# Mutating a minibinder against a Campylobacter antitoxin

The target was the antitoxin component of a putative toxin-antitoxin system from Campylobacter.

Target sequence: MYNKRNLQRLELISKKIDAIQQICKIGVEKALADELRDRPAIIMHLISCNEQLQKIQDSGDIDILSIFAPSDIAGFRGIRNASAHDYEGLNLAIVQSVVSDYLPSIKQNIDKFLKNKI

Starting binder sequence: SNYEFEEKLMEIIEEEAGGDADKIIILKLIFVRKIRELQEKLGVDAEKVLELFKKRVRAFMEESKGLSPSEEYKLAKELKEKAKKEIEALA

Here is the predicted structure of the unmutated complex.
Amino acid sequence: MYNKRNLQRLELISKKIDAIQQICKIGVEKALADELRDRPAIIMHLISCNEQLQKIQDSGDIDILSIFAPSDIAGFRGIRNASAHDYEGLNLAIVQSVVSDYLPSIKQNIDKFLKNKI
Amino acid sequence: SNYEFEEKLMEIIEEEAGGDADKIIILKLIFVRKIRELQEKLGVDAEKVLELFKKRVRAFMEESKGLSPSEEYKLAKELKEKAKKEIEALA
């Protein structure tokens, strides 16, 4: 039986990815160019995803962690660490790569896992 | 899934990048998933793929000196495409 708390953390990650994707409907580059609203929102949601992923890692739930490839984890962790160190110097091309190239498959894998376990 | 192979790719990046956090993340995001997926799809010798990958990481570390972050990202994408062609040639 999976830890219900970890299932809730997965659901939150999926919802945060949805929010990022909705913000980026105008185009990821255009959303990231908006210094005032869309860029901070995208980065905040990515940081929140990393926080939930870290809590899942701390719980030691190997089955739920298998949803994420090491490169998925590196993407979330890398953005969190870069933004904490130098938010103004954050490489937006890296953020764009995570949003465009990684988030869709991560969401698909989460949603597939949750559907199979409910 | 072949998480062990991704871990080996990650180890090569850590070894070659000498603690440069910004370049480490660029390399991990641009190369690791794509190289693993390609190796699995083509079924080529994993050790040869690791050797090709190491050469491309070394090229990135040398060629990225003095570049802006956007230039580093573009260079990494170019070197990934070269690695892809070299891996395809092993098939």

All structures and binding effects described here are computed estimates that only experiments could confirm.

## The acidic residues at the rim

The first mutant, Asp22Gln, was predicted to be a wash. Neither aspartate nor glutamine at this spot in the binder's second helix kept up any contact with the target, so removing the charge apparently cost little. The starting design remained the parent, the best design so far and the base for the next mutant.

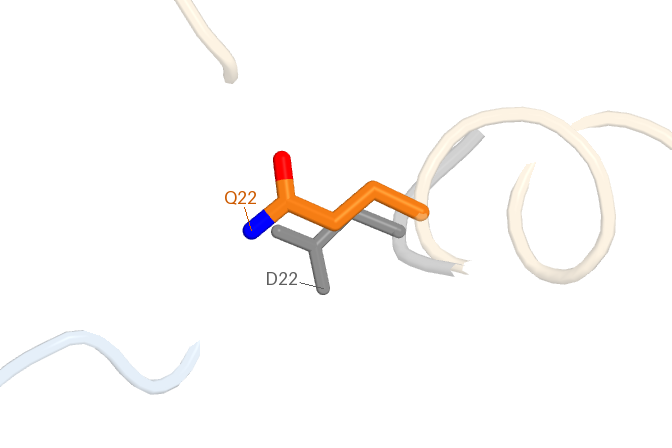
Asp22Gln, with the old side chain in gray and the new one in orange; target residues are blue in close-ups, though none is near enough to appear here. Only one of the repeated predictions is pictured each time, with dashes for its possible hydrogen bonds; the text counts only contacts that most of the models share.

With Glu7Lys, affinity was expected to stay put. Glu7, in the binder's first helix, rested against target Pro70, which the lysine only grazed. Proline offers no charge to pair with, which may explain why a charge reversal mattered so little. Glu7 stayed.

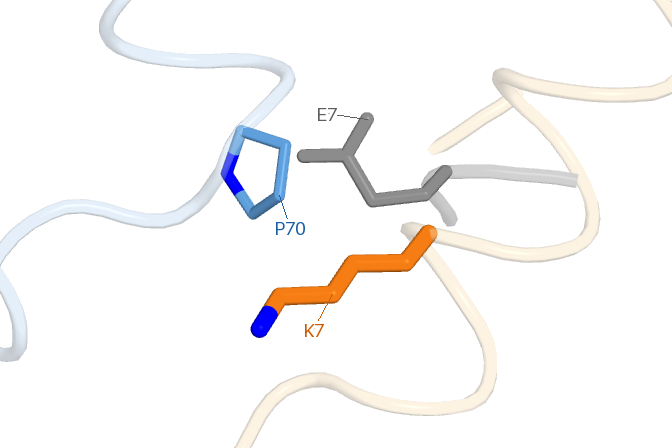
Glu7Lys beside target Pro70.

## The faces of helices 1 and 2

The Leu29Ile + Ala46Ile mutant was predicted to bind better. In helix 2, Leu29 had touched target Gly75, Ile94, Val98 and Tyr102, with a hydrogen bond from its backbone to that tyrosine. Isoleucine kept the bond and the packing against Gly75 and Tyr102, but gave up the rest. Position 46, in helix 3, had no lasting target contact before or after.

These contacts did not explain the gain, and neither mutation was tested alone. Both went into the new parent.

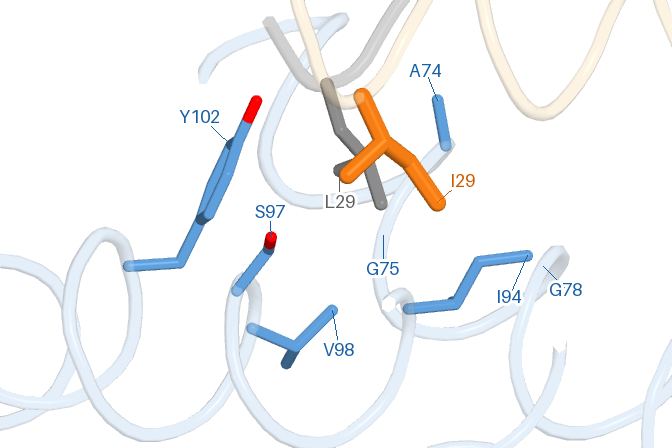
Leu29Ile among target residues including Gly75, Ile94, Val98 and Tyr102.

Glu6Tyr + Lys28Pro came out as a large predicted impairment. In the parent, Glu6 of helix 1 lay against target Pro70 and hydrogen-bonded to both the backbone and side chain of target Ser71, while Lys28 of helix 2 leaned on target Ala74. The mutant could not be placed reliably on the target. Tyrosine cannot reproduce a carboxylate's hydrogen bonding, and proline tends to break helices, so either could have been responsible. Neither was kept.

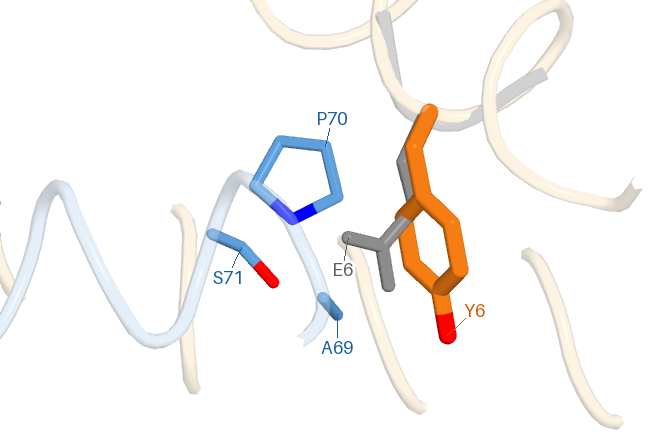
Glu6Tyr with target Ala69, Pro70 and Ser71.

With Met10Tyr + Val32Ile, computed affinity fell sharply. Met10 in helix 1 had covered target Pro70 and Ser71, and Val32 in helix 2 had met the same serine. No trustworthy bound structure emerged for the mutant. Both replacements add bulk and may have crowded this patch, though their effects could not be separated. The parent stood.

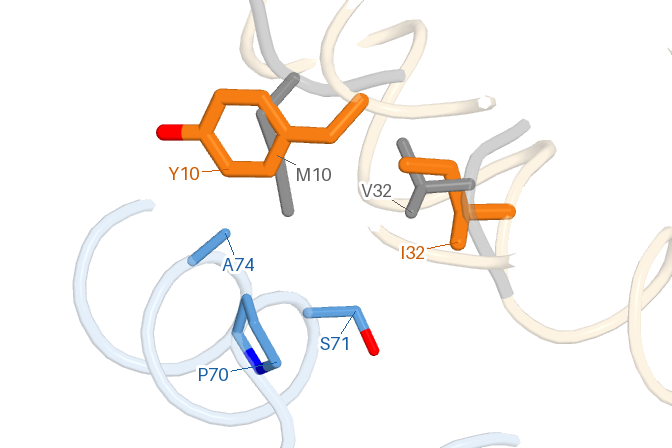
Met10Tyr + Val32Ile around target Pro70, Ser71 and Ala74.

The Ile29Ser mutant was modelled as a weaker binder. Serine kept the backbone hydrogen bond to target Tyr102, but traded packing against target Gly75 and Tyr102 for contact with Ile94 and a hydrogen bond to the backbone of Ala74. Nearby, binder Lys28 and Arg33 picked up hydrogen bonds to target Tyr102 and Ser71, respectively, while binder Glu6 lost its hold on Pro70 and the Ser71 backbone.

The new polar contacts apparently could not make up for a larger hydrophobic side chain and a well-seated Glu6. Ile29 was retained.

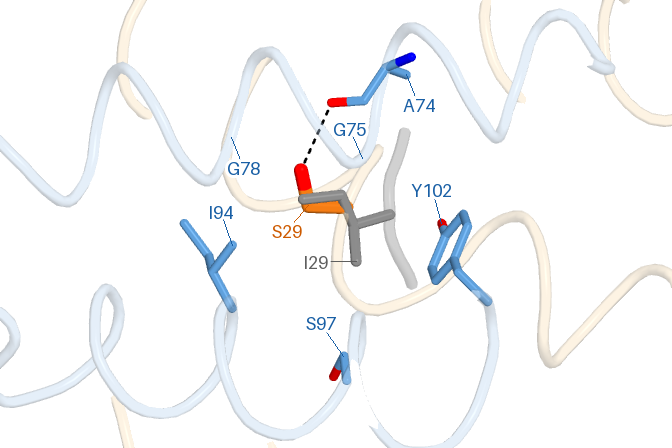
Ile29Ser with target residues including Ala74, Gly75, Ile94 and Tyr102.

## Helix 4 and the patch around target Ser71

Ser70Leu was a predicted improvement. The binder's Ser70, in helix 4, had made no stable contact, whereas leucine reached target Gly89. Glycine has no side chain and leaves its backbone exposed, so leucine plausibly helped by covering that surface. The mutation joined the parent.

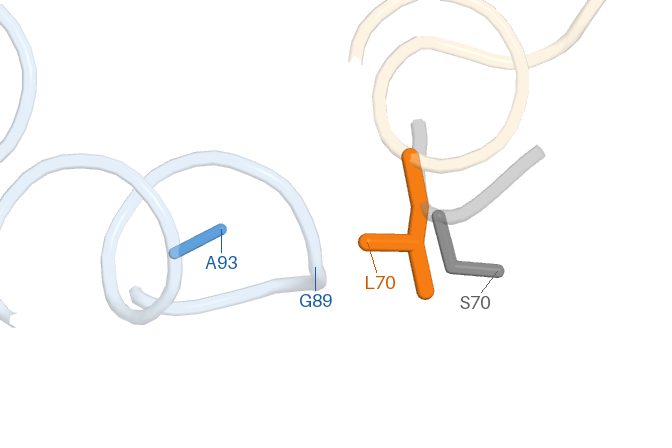
Ser70Leu near target Gly89 and Ala93.

With Glu6Asn + Tyr73Phe, affinity was expected to drop steeply. The parent's Tyr73, in helix 4, sat against target Leu90 and Ala93 and hydrogen-bonded to Ser97 and the Ala93 backbone. Phenylalanine lacks the hydroxyl for such bonds, and asparagine may be too short to preserve the bonds from binder Glu6 to target Ser71. The mutant had no convincing bound arrangement, and the blame could not be divided. Both mutations were dropped.

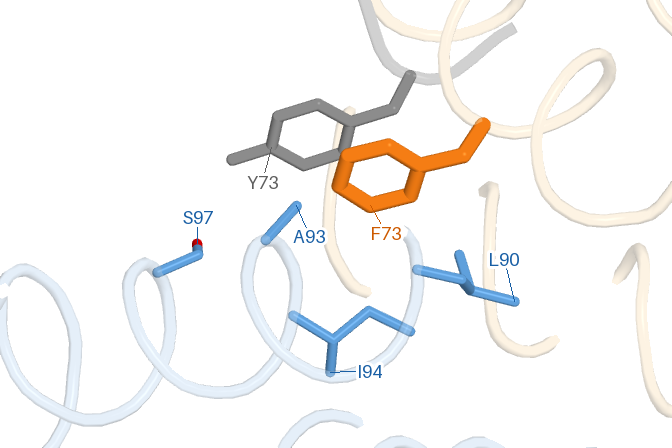
Tyr73Phe facing target Leu90, Ala93, Ile94 and Ser97.

The Tyr73Ile mutant bound worse in the prediction. Isoleucine still touched target Leu90 and Ala93, but the hydrogen bonds to Ala93 and Ser97 were gone. This suggested that hydrophobic contact was only part of the tyrosine's job, with its reach and polar tip also contributing. Tyr73 stayed.

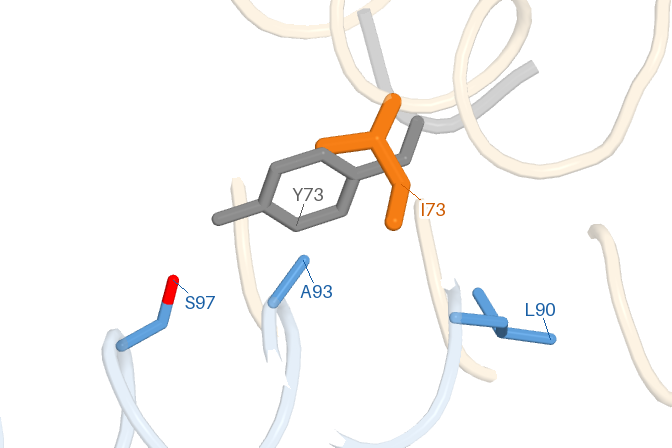
Tyr73Ile with target Leu90, Ala93 and Ser97.

Glu6Gly, on its own, was a severe computed setback. It removed the side chain that had lain against target Pro70 and bonded to Ser71, and the binder's position on the target became uncertain. Glycine may also have loosened helix 1. Still, every mutant lacking Glu6 had fared very badly, which pointed to this glutamate as an anchor. The parent kept it.

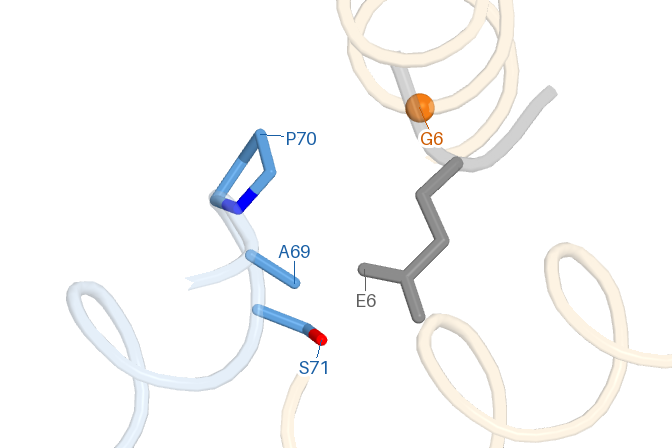
Glu6Gly next to target Ala69, Pro70 and Ser71.

With Tyr73Arg, predicted affinity decreased greatly. Arginine kept contact with target Ala93, but otherwise turned to Leu92 and a hydrogen bond with Gln96. Binder Pro69 and Leu70 came away from target Leu90 and Gly89, while binder Lys80 gained a salt bridge to target Asp101 and binder Arg33 a hydrogen bond to target Ser71. The long, charged side chain seemed to unseat the packing of helix 4, at a cost the new polar contacts did not repay. It was discarded.

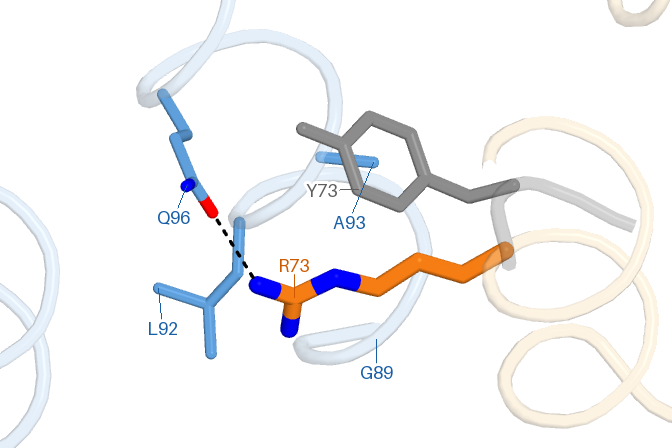
Tyr73Arg, with the old binder laid onto the new pose, beside target Gly89, Leu92, Ala93 and Gln96.

## The N-terminal loop and the contacts along helix 2

The Arg33Pro mutant was predicted to bind far worse. In this parent, Arg33 formed a salt bridge with target Asp72, lay against Tyr102, and hydrogen-bonded to Ser105 and the backbone of Asp101. With proline, no dependable complex was found. Proline has neither the reach for those contacts nor the backbone NH that a helix needs, so it may have damaged both the interface and helix 2. It was not carried forward.

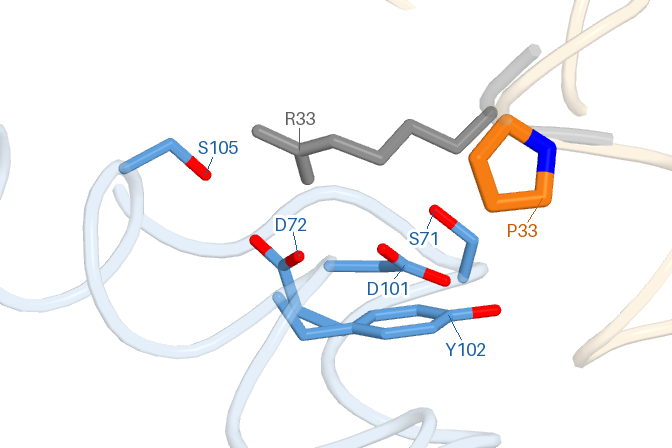
Arg33Pro with target Ser71, Asp72, Asp101, Tyr102 and Ser105.

Tyr3Met was a predicted impairment. From the binder's N-terminal loop, Tyr3 had spread across target Phe68, Ala69 and Pro70, whereas methionine only brushed Ser66, Phe68 and Pro70. A broad, rigid ring probably covered this stretch better than a thin, flexible chain could. Tyr3 remained.

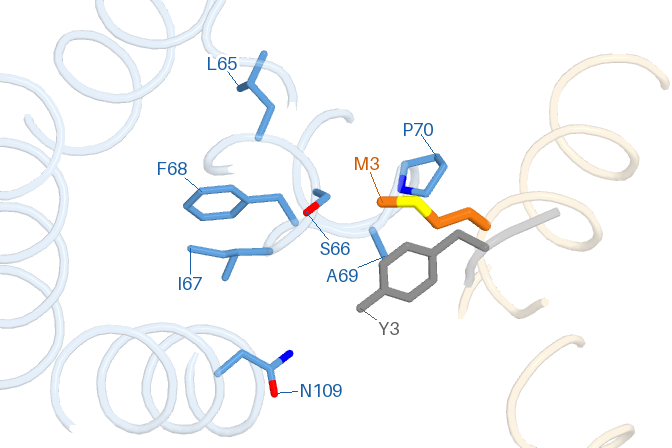
Tyr3Met near target residues including Ser66, Phe68, Ala69 and Pro70.

With Asn2Lys, affinity was expected to increase. Asn2, in the same loop, had no consistent partner, and lysine made light contact with target Ser66. Farther away, binder Asp22 gained a salt bridge to target Arg80. Lysine's extra reach or that distant pairing may have helped, though so faint a local contact explained little by itself. This mutant became the parent.

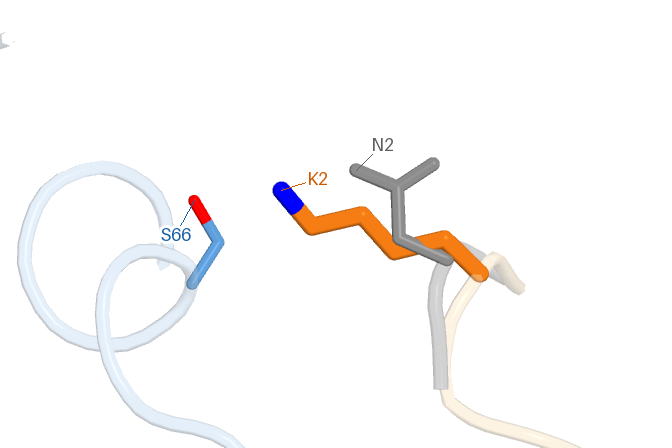
Asn2Lys beside target Ser66.

The Ile30Phe mutant was computed to bind less well. Ile30, in helix 2, had no steady role at the interface, while phenylalanine reached target Ala93, Ile94 and Ser97. However, binder Ile29 lost its packing against target Tyr102, and the salt bridge from binder Asp22 to target Arg80 disappeared. The ring may have made room for itself at the expense of existing contacts. Ile30 was kept.

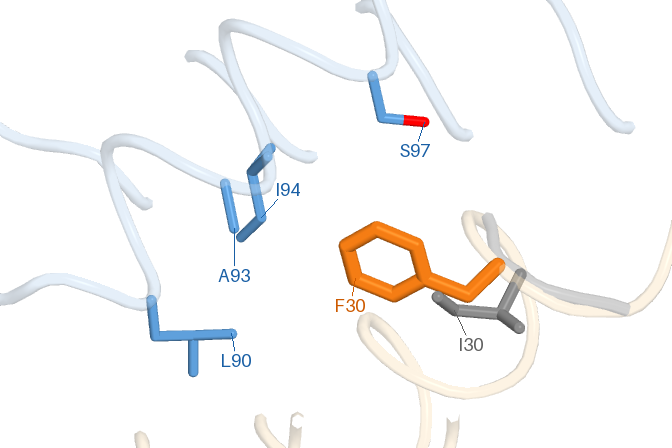
Ile30Phe with target Leu90, Ala93, Ile94 and Ser97.

Lys2Arg + Leu70Val was a loss in predicted binding. In the loop, arginine skimmed target Ser66 and Ile67, where lysine had skimmed only Ser66. In helix 4, valine still met target Gly89. Binder Ile25 gained contact with target Asn81, and binder Asp22 lost its salt bridge to target Arg80. That loss, or thinner coverage by the shorter valine, might have mattered, but neither mutation could be singled out. The parent was unchanged.

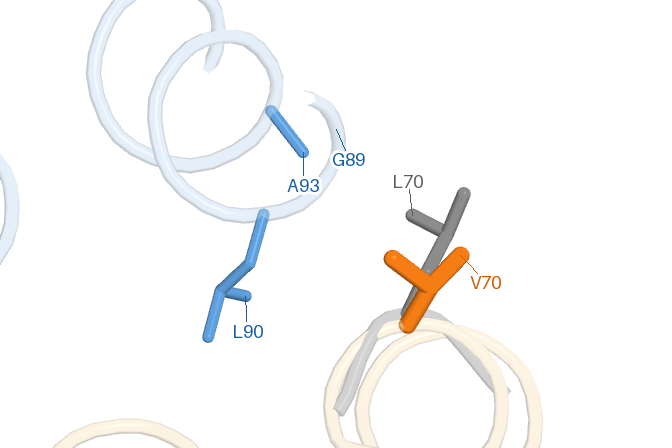
Leu70Val near target Gly89, Leu90 and Ala93.

With Arg33Lys, modelled affinity rose. Lysine preserved the packing against target Tyr102 and the hydrogen bond to Ser105, while giving up arginine's bond to the Asp101 backbone. Binder Tyr3 also gained contact with target Ser66. A slimmer side chain that was still long and positive may have let the binder settle more comfortably, although the contacts left the cause open. Lys33 entered the parent.

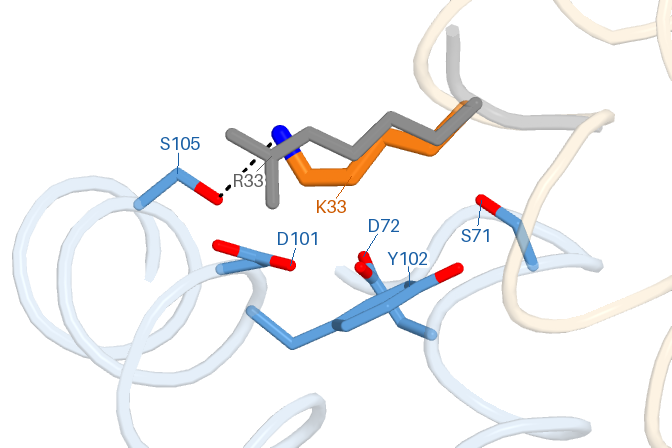
Arg33Lys among target Ser71, Asp72, Asp101, Tyr102 and Ser105.

Tried again on the parent carrying Lys33, Ile30Phe was predicted to bind worse. Where isoleucine had no regular contact, the ring now touched only target Ser97. This time helix 4 paid: binder Pro69 and Leu70 lost target Leu90 and Gly89, and binder Tyr73 lost its hydrogen bond to the backbone of target Ala93. In both backgrounds, added bulk here appeared to disturb the fit elsewhere. The mutation was left out.

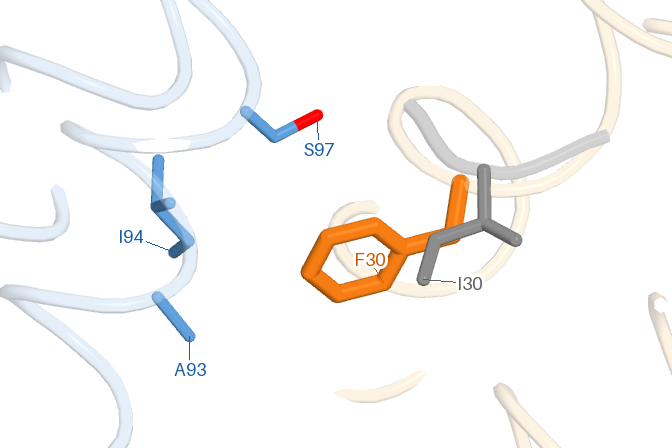
Ile30Phe beside target Ala93, Ile94 and Ser97.

## The whole interface

The best design was Asn2Lys + Leu29Ile + Arg33Lys + Ala46Ile + Ser70Leu. It was predicted to bind far better than the starting design, with a confidently modelled interface.

Final binder sequence: SKYEFEEKLMEIIEEEAGGDADKIIILKIIFVKKIRELQEKLGVDIEKVLELFKKRVRAFMEESKGLSPLEEYKLAKELKEKAKKEIEALA

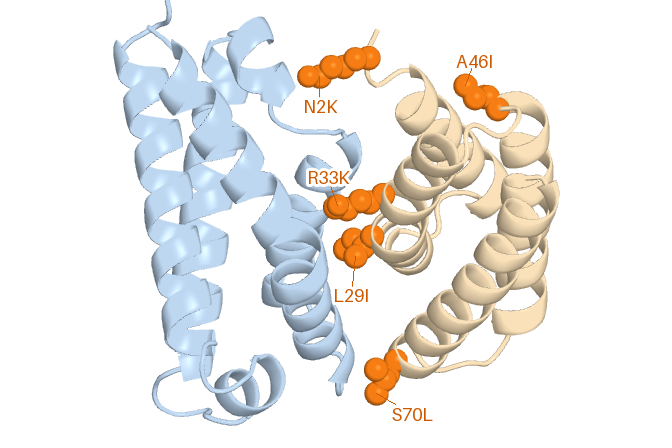
The final complex, with the target in pale blue, the binder in pale orange and the side chains that differ from the start as orange spheres.

Along the target's stretch from Ser66 to Ser71, the predictions favored a binder with glutamate at position 6 to hydrogen-bond with Ser71, an aromatic ring at 3, and lysine at 2, which in the final model bonded to the backbone of target Ser66. Binder Met10 and Val32 completed this patch and did not tolerate being enlarged together.

Around target Gly75, Tyr102 and Ser105, they favored a hydrophobic side chain such as isoleucine at binder position 29 and a long hydrogen-bond donor at 33, with lysine ahead of arginine. Near target Gly89, Leu90 and Ala93, they favored leucine at binder position 70 and tyrosine at 73, which offered both packing and a hydrogen bond. Binder positions 7 and 22 tolerated the early changes tried there, although Asp22 ended up bonded to target Tyr87.

The predictions argued against proline in the binder's second helix, replacing Glu6, a small polar residue at 29, a bulky ring at 30, and isoleucine or especially arginine at 73. They also warned against counting new contacts as progress, since several mutants that gained them gave up established packing and were expected to bind worse.